Student: The target is a Toprim domain-containing protein from Candidatus Thermoplasmatota, possibly one domain of a longer chain: MERQELLEALGKGLREVDAVVVEGARDEEALRSLFPWVNVVRLNTGRDMVSLAEELSSLYARILVLTDFDRKGRILGRRLSHLLRSMGVAVDDALRREFASLGLVHVEELPAVIERITTQ
The starting binder is a nanobody, a single antibody domain that binds through three loops, CDR1 to CDR3: QVQLAESGGGLVQPGGSLRLSCSASGGIFDIFYMGWYRQAPGKQRELVASIFFGRRDITNYADSVKGRFTISRDNVEKRVYLEMNNLKPEDTAVYYCNAYVGFKQYWGQGTQVTVSS

Folding the sequences together gives this model.
Amino acid sequence: MERQELLEALGKGLREVDAVVVEGARDEEALRSLFPWVNVVRLNTGRDMVSLAEELSSLYARILVLTDFDRKGRILGRRLSHLLRSMGVAVDDALRREFASLGLVHVEELPAVIERITTQ
Amino acid sequence: QVQLAESGGGLVQPGGSLRLSCSASGGIFDIFYMGWYRQAPGKQRELVASIFFGRRDITNYADSVKGRFTISRDNVEKRVYLEMNNLKPEDTAVYYCNAYVGFKQYWGQGTQVTVSS
């Protein structure tokens, strides 16, 4: 797959959400390096998850939860997604699955994963 | 070809106000994001404020400008504004308009803002 075609496909999905929640600053940096225009929110800021979900639900209608795909990241993602849905937010599971299909484990690795699986 | 033109820069005293404007021209296009970035001498270009044209406008601001700067748009004229209030010497920079069209990134030429007593 061509690098540009993959970036365009992921980008089209990202335009459909109001925000993307990632775990930390390195994940944010990685995502913004490919999609600088994305509204990124970090989970790991010292705030409790319920308070963060309440704020997100007051601001946004559709959210991508893009926590890591290892066991801990999946647990964090499920907890946040459950809270957001209970507050009326649409959570884009299909877009999360698109990122998972790249073989992505840690979101901070996204630029390197894309380079590995694509041609220029 | 999309062309971005900034205006409204200048010299202002600390505590003063300026309004930057950015217009997009060059044909029919689907802009979904516009932003203001700034670059001070010896520093990296940094995001100041952005507006994403989703189901509704979603704005973001750098922490250093929250409460002082406001980004807005004019749907009729394809124009974006940056209202800058309570300006400080550290706001001195070249301000650039940025836009995304069909996942291509475009930049204006920049407008100088100088905050000096």
Where do the two meet?

Tutor: Numbering here simply runs along each chain. The nanobody sits on a patch of the target built from helix residues such as E8, G11, K12, R15 and E16, plus loop residues including D18, P36, W37 and N39. The patch mixes charge with one large exposed aromatic, W37. From the binder, F32 and Y33 in CDR1, F52 in CDR2 and Y100 in CDR3 all pack against target W37, and F32 and F52 also reach target R15. Binder D30 forms a salt bridge with that same R15. Binder R56 hydrogen-bonds to the backbone of target L59, N60 hydrogen-bonds to target N39, I58 lies against target D18, and F103 rests on target E8 and G11.

Student: How firm is any of this?

Tutor: The structures and the binding changes alike are computed, by a model that judges predicted interfaces; nothing is measured. Whether any of these designs really binds is unknown. Each variant is compared with the parent sequence, meaning the best design so far, and replaces it only if it is predicted to be better.

Student: Start with CDR1. Would the substitution I28T help or hurt the interaction with the target?

Tutor: Hurt, and by a large margin, according to the prediction. The model no longer settles on a trustworthy arrangement of the two proteins. Yet I28 has no lasting contact with the target in the parent sequence, so the contacts don't explain the loss. The parent stays as it was.

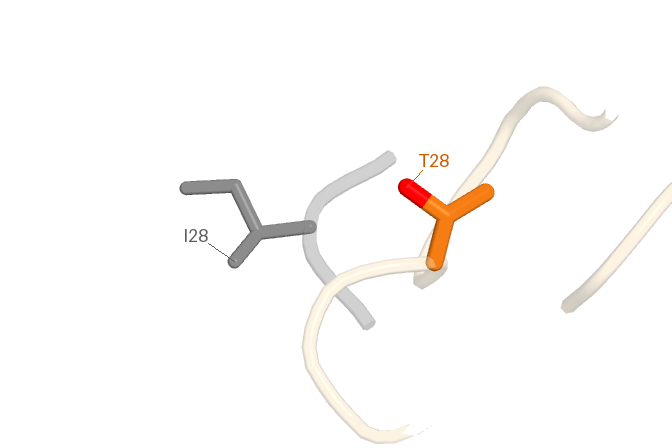
Close-up of I28T, with the old side chain gray, the new one orange and the variant laid onto the parent's pose; no target residue (blue) is close enough to be drawn. Here and below, any dashes link polar atoms that lie close in one sampled model; the description keeps to bonds found in a majority of the models.

Student: Now CDR2. What is the expected binding outcome of R55K?

Tutor: Probably diminished binding, a plain step down. In the parent, R55 lightly touches target E16, D18, A61 and R62; K55 keeps only a slight touch on E16. Both side chains are positively charged, so charge alone does not seem to be enough here. The parent is unchanged.

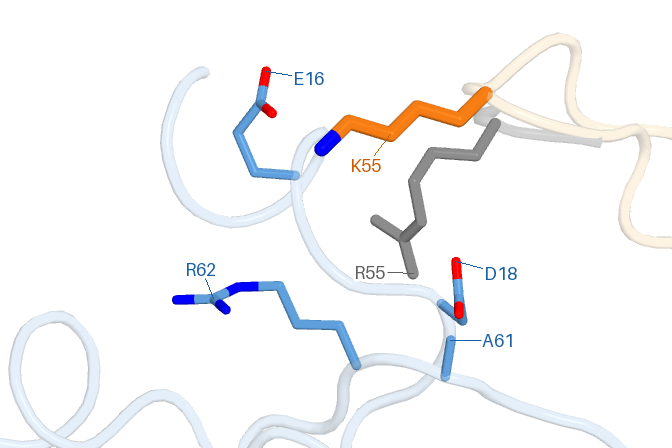
Close-up of R55K beside target residues E16, D18, A61 and R62.

Student: Does R55P strengthen how the binder holds onto the target?

Tutor: No, predicted binding gets much weaker. The model finds no arrangement it can trust, so the light contacts R55 makes with target E16, D18, A61 and R62 can't be counted on. Proline is short and uncharged, and probably cannot stand in for arginine beside the acidic E16 and D18. The parent sequence keeps R55.

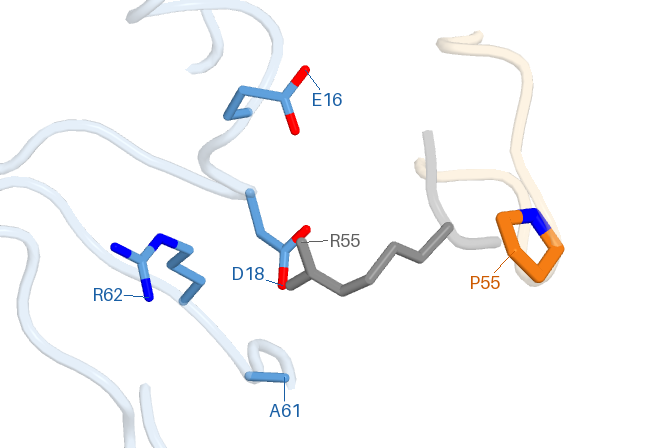
Close-up of R55P, laid onto the parent's pose, with target residues E16, D18, A61 and R62.

Student: Over to CDR3. Would Y100V help or hurt?

Tutor: Hurt, with a large predicted loss. In the parent, Y100 packs on target P36 and W37. With V100 the predicted complex becomes unreliable. Valine is smaller and has no aromatic ring, so it likely offers target W37 a poorer partner. Y100 stays.

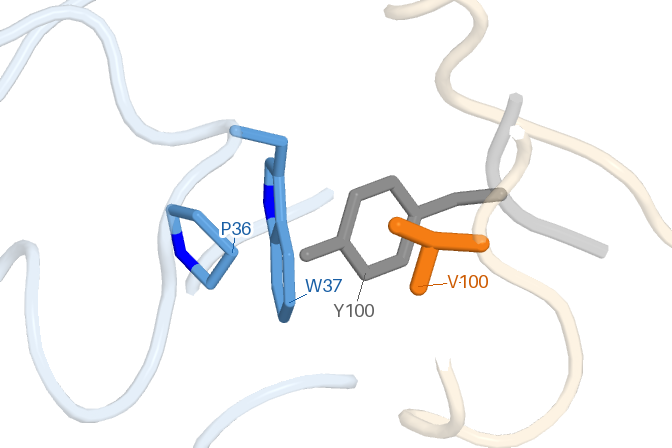
Close-up of Y100V, with target residues P36 and W37.

Student: Back at position 55, what is the expected outcome of R55A?

Tutor: Probably much diminished binding. As with proline, the model loses confidence in how the proteins fit together. Alanine removes both the length and the charge of R55, which probably leaves little to reach target E16 or D18. The parent sequence is still the starting design.

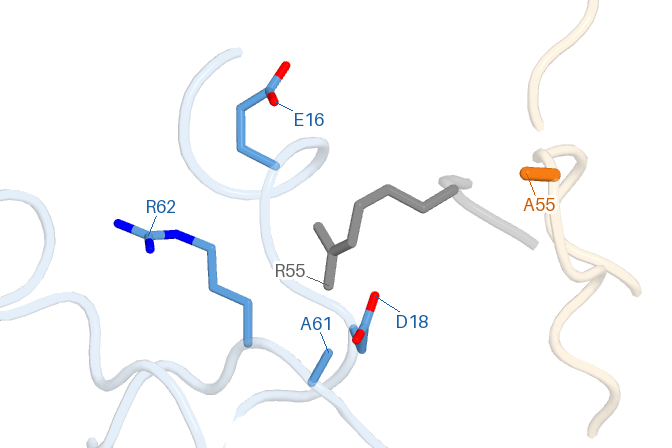
Close-up of R55A, laid onto the parent's pose, with target residues E16, D18, A61 and R62.

Student: Does I58S, also in CDR2, strengthen the hold?

Tutor: No, predicted binding stays roughly where it was. The binder, however, is placed differently: I58 packs on target D18 in the parent, while S58 packs on target A9 in the new pose. Because the whole arrangement shifts, this can't be read as a simple swap of one side chain for another. With no predicted gain, I58 is kept.

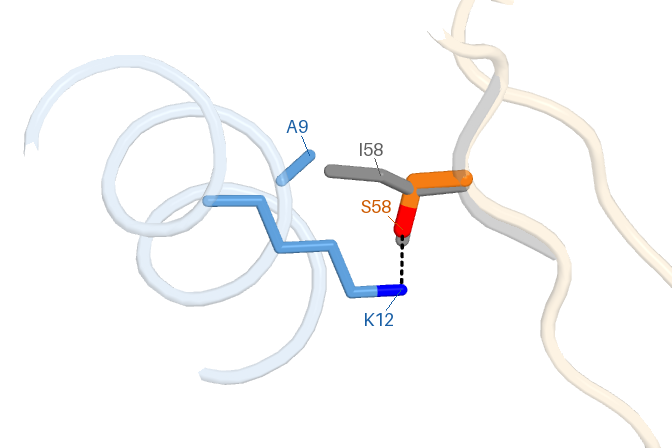
Close-up of I58S, with the old binder laid onto the new pose, near target residues A9 and K12.

Student: Would R56H, next door in CDR2, help or hurt?

Tutor: Hurt, by a plain margin in the prediction. The side chain of R56 hydrogen-bonds to the backbone of target L59; H56 only grazes that residue. Histidine is shorter than arginine, which may be why the hydrogen bond is not kept. R56 remains in the parent.

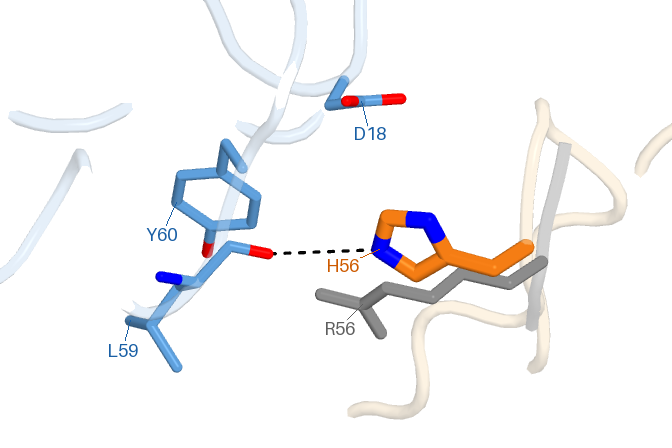
Close-up of R56H, with target residues D18, L59 and Y60.

Student: What is the expected binding outcome of F52W in CDR2?

Tutor: Probably greatly diminished binding. F52 packs on target R15 and W37 in the parent, but the model has no dependable pose for W52. Tryptophan is also aromatic, so the ring alone is not sufficient; its extra bulk may be hard to accommodate. F52 stays.

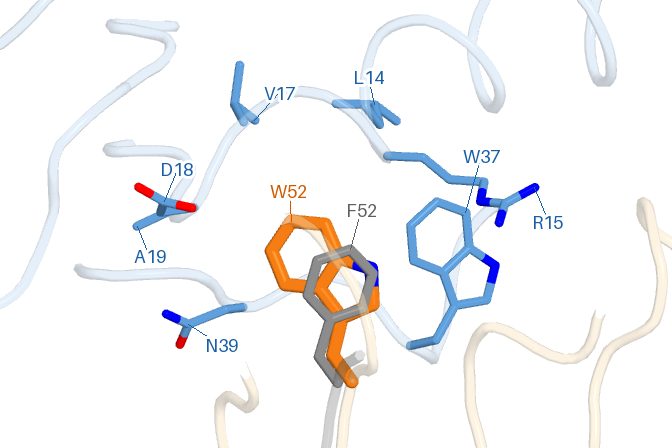
Close-up of F52W, with target residues L14, R15, V17, D18, A19, W37 and N39.

Student: In CDR1 again, does F29S strengthen how the binder holds on?

Tutor: Yes, it is predicted to strengthen binding, by a plain margin. Neither F29 nor S29 makes a lasting contact with the target. The one change listed elsewhere is binder R55 coming close to target R62, and two positive charges should repel, so that hardly accounts for a gain. The contacts leave the improvement unexplained. F29S is carried forward, and the parent sequence now has S29.

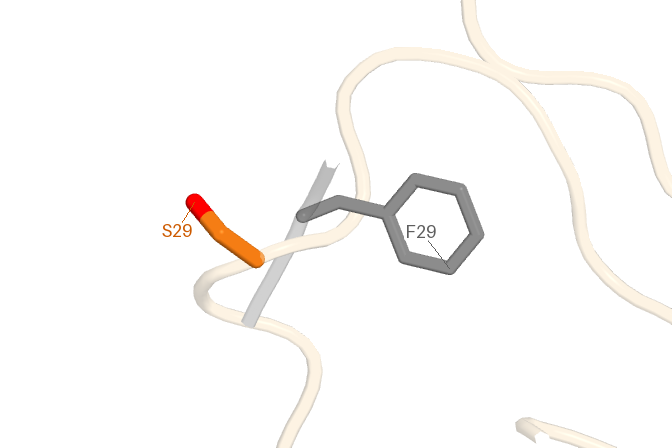
Close-up of F29S; no target residue is close enough to be drawn.

Student: With S29 in place, would F103Y in CDR3 help or hurt?

Tutor: Hurt, a plain predicted loss. In this parent F103 packs on target E8, G11, K12, R15 and W37, whereas Y103 keeps only E8. Tyrosine is nearly the same ring with a polar hydroxyl added, and that polarity may suit this spot less well. F103 is retained.

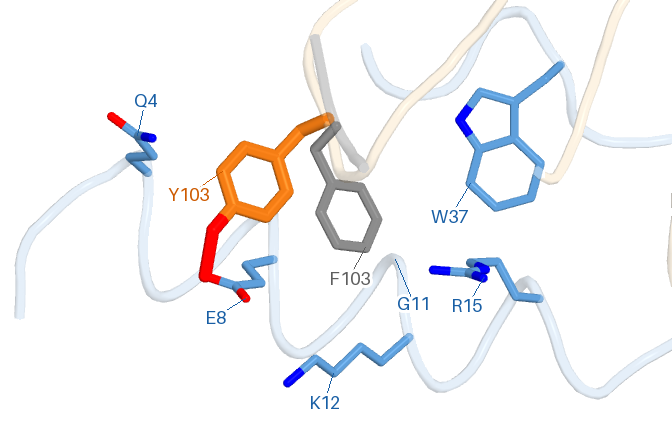
Close-up of F103Y, with target residues Q4, E8, G11, K12, R15 and W37.

Student: What is the expected outcome of K104T, the next residue along?

Tutor: Probably diminished binding, again a plain drop. Residue 104 has no steady contact with the target before or after. The losses are at its neighbors in the complex: binder D30 gives up its salt bridge with target R15, and binder F103 no longer packs on target K12 and R15. Those losses fit the weaker prediction, though the contacts don't show how residue 104 causes them. K104 stays.

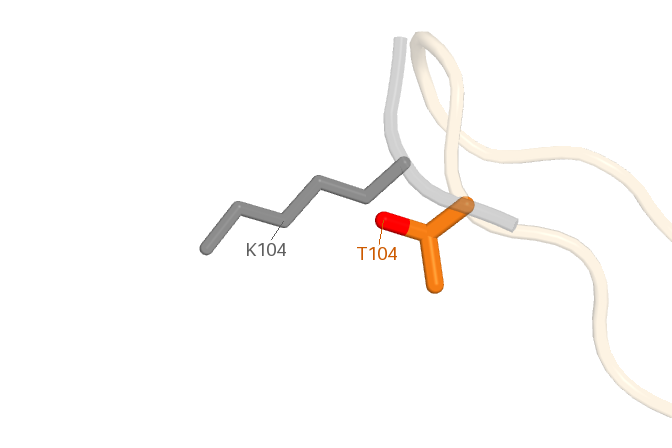
Close-up of K104T; no target residue is close enough to be drawn.

Student: Does Y33V in CDR1 strengthen the hold?

Tutor: No, predicted binding gets far weaker. Y33 packs on target W37 in the parent, and with V33 the model can't place the binder reliably. Losing the aromatic ring opposite W37 is a likely reason. The parent keeps Y33.

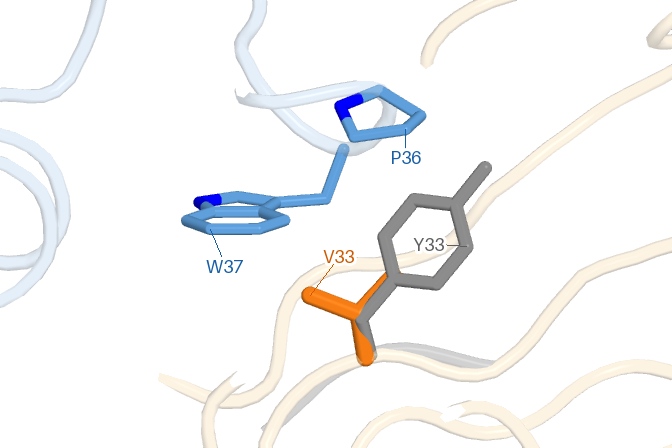
Close-up of Y33V, with target residues P36 and W37.

Student: Would F32Y, beside it, help or hurt?

Tutor: Hurt, and the predicted loss is large. F32 packs on target R15 and W37, but the complex with Y32 is not one the model trusts. The ring is preserved, so the added hydroxyl is the obvious suspect: this position may tolerate polarity poorly. F32 stays in the parent sequence.

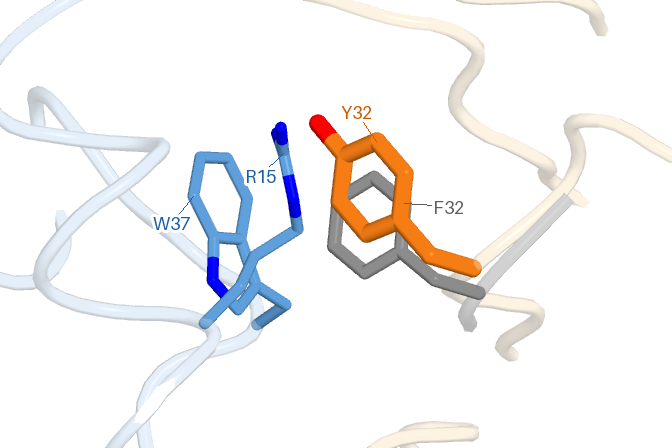
Close-up of F32Y, with target residues R15 and W37.

Student: What is the expected binding outcome of D30Y in CDR1?

Tutor: Probably diminished binding, by a plain margin. D30 carries a negative charge and forms a salt bridge with the positive R15 of the target. Y30 cannot replace that bridge, and in the new, different pose it merely brushes target S101. The lost charge pairing probably contributes, but the shift in pose clouds the comparison. D30 is kept.

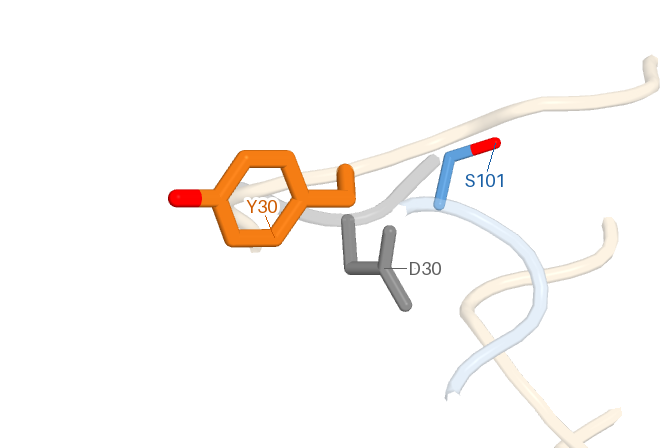
Close-up of D30Y, with the old binder laid onto the new pose, near target residue S101.

Student: R55K has been tried on the starting design. Does it strengthen binding now that the parent carries S29?

Tutor: No, predicted binding gets weaker here too, by a plain margin. In this comparison R55 has more to lose: a hydrogen bond to the backbone of target E16, a salt bridge with target D18 and packing on target R62, despite the like charges there. K55 holds no steady contact at all. Lysine has the charge but not arginine's broader, flatter end group, which may matter for making several contacts at once. R55 stays.

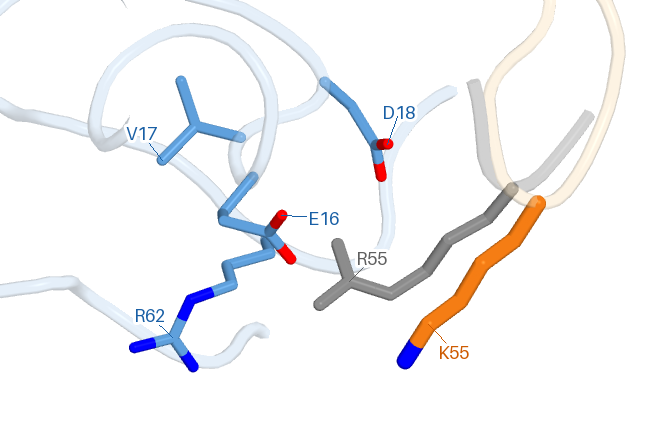
Close-up of R55K in the S29 parent, with target residues E16, V17, D18 and R62.

Student: Would G102N in CDR3 help or hurt?

Tutor: Hurt, a plain predicted loss. G102 has no steady target contact, and N102 gains only a faint touch on target R15 and W37. Meanwhile binder F103 moves onto target L7 and F35 and leaves K12 and R15, and the salt bridge between binder D30 and target R15 disappears. The larger side chain may disturb how CDR3 settles, and the new contacts don't appear to make up for the old ones. G102 remains.

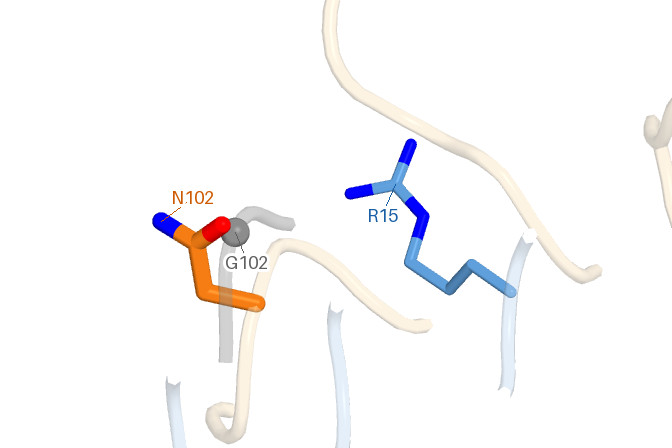
Close-up of G102N, with target residue R15.

Student: What is the expected outcome of F32D?

Tutor: Probably much diminished binding. The packing of F32 on target R15 and W37 is replaced by a complex the model has no faith in. Aspartate could in principle attract the positive R15, but it is small, charged and lacks a ring to set against W37. The parent still has F32.

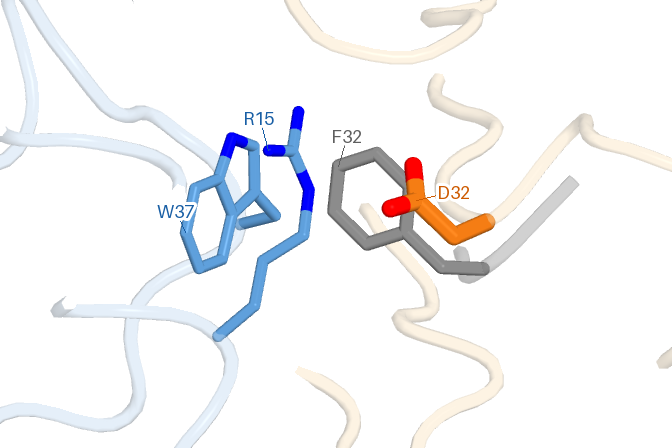
Close-up of F32D, with target residues R15 and W37.

Student: Does I31L in CDR1 strengthen how the binder holds onto the target?

Tutor: Yes, it is predicted to strengthen binding, by a plain margin. Isoleucine and leucine are both greasy and equal in size, differing only in shape, and neither makes a steady contact with the target here. The contacts therefore give no reason for the gain. I31L is carried forward, so the parent sequence now combines S29 and L31.

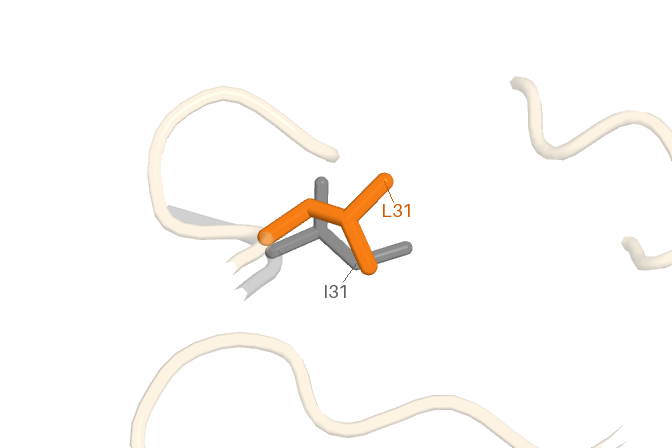
Close-up of I31L; no target residue is close enough to be drawn.

Student: In that parent, would Y33L help or hurt?

Tutor: Hurt, with a large predicted loss. Y33 packs on target W37, and with L33 the modelled complex is no longer dependable. Like valine, leucine is greasy but not aromatic, so greasiness alone seems not to satisfy this position. Y33 stays.

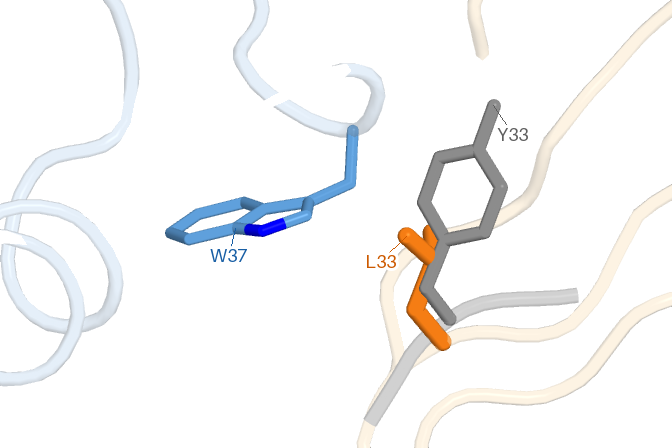
Close-up of Y33L, with target residue W37.

Student: Which design stands as the best overall, then?

Tutor: The parent with F29S and I31L, predicted to bind far better than the starting design: QVQLAESGGGLVQPGGSLRLSCSASGGISDLFYMGWYRQAPGKQRELVASIFFGRRDITNYADSVKGRFTISRDNVEKRVYLEMNNLKPEDTAVYYCNAYVGFKQYWGQGTQVTVSS
Its modelled interface is confident and keeps the main contacts of the start. Binder I58 now packs on target Y60 as well as D18, and binder R55 sits near the like-charged R62 of the target.

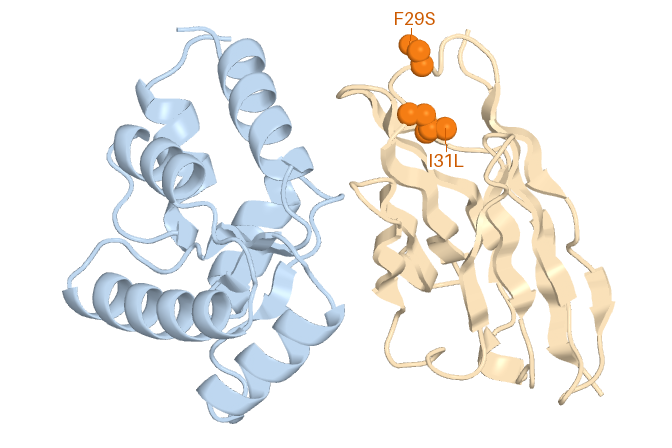
The whole final complex, with the target pale blue, the binder pale orange, and the side chains that differ from the start, S29 and L31, shown as orange spheres.

Student: So what does this target want from a binder?

Tutor: Above all, the predictions favor aromatic side chains around target W37. Y33 and Y100 should keep their rings, since the aliphatic replacements tried there cost a great deal. F32 looks best left as phenylalanine, because both a hydroxyl and a negative charge are predicted to do badly. F52 also looks best as it is, though only the bulkier tryptophan has been tried.

Student: And the charged positions?

Tutor: An acidic residue at 30 suits target R15. Its salt bridge is missing from the weaker D30Y, K104T and G102N variants, although other contacts or the pose change in each, so its own share is uncertain. At 55 the predictions favor arginine specifically: lysine is worse, and alanine and proline are much worse. At 56, arginine's hydrogen bond to the backbone of target L59 seems worth keeping over histidine.

Student: What about the rest of CDR3, and position 58?

Tutor: Phenylalanine is favored over tyrosine at 103, against target E8 and G11. G102 and K104 are best left alone, because changing either is predicted to disturb contacts made by their neighbors. Position 58 is more forgiving: serine comes out about even with isoleucine, but in a different pose.

Student: Yet both gains come from residues that don't touch the target.

Tutor: Yes, and so does the large loss from I28T. Positions 28, 29 and 31 clearly matter to the prediction, but the contacts don't say why, and a polar residue is favored at 29 yet disfavored at 28. The advice the predictions support is to hold the aromatic cluster and the charged contacts steady, avoid trimming or adding polarity at the rings facing W37, and test the non-contacting CDR1 positions one at a time instead of assuming a rule.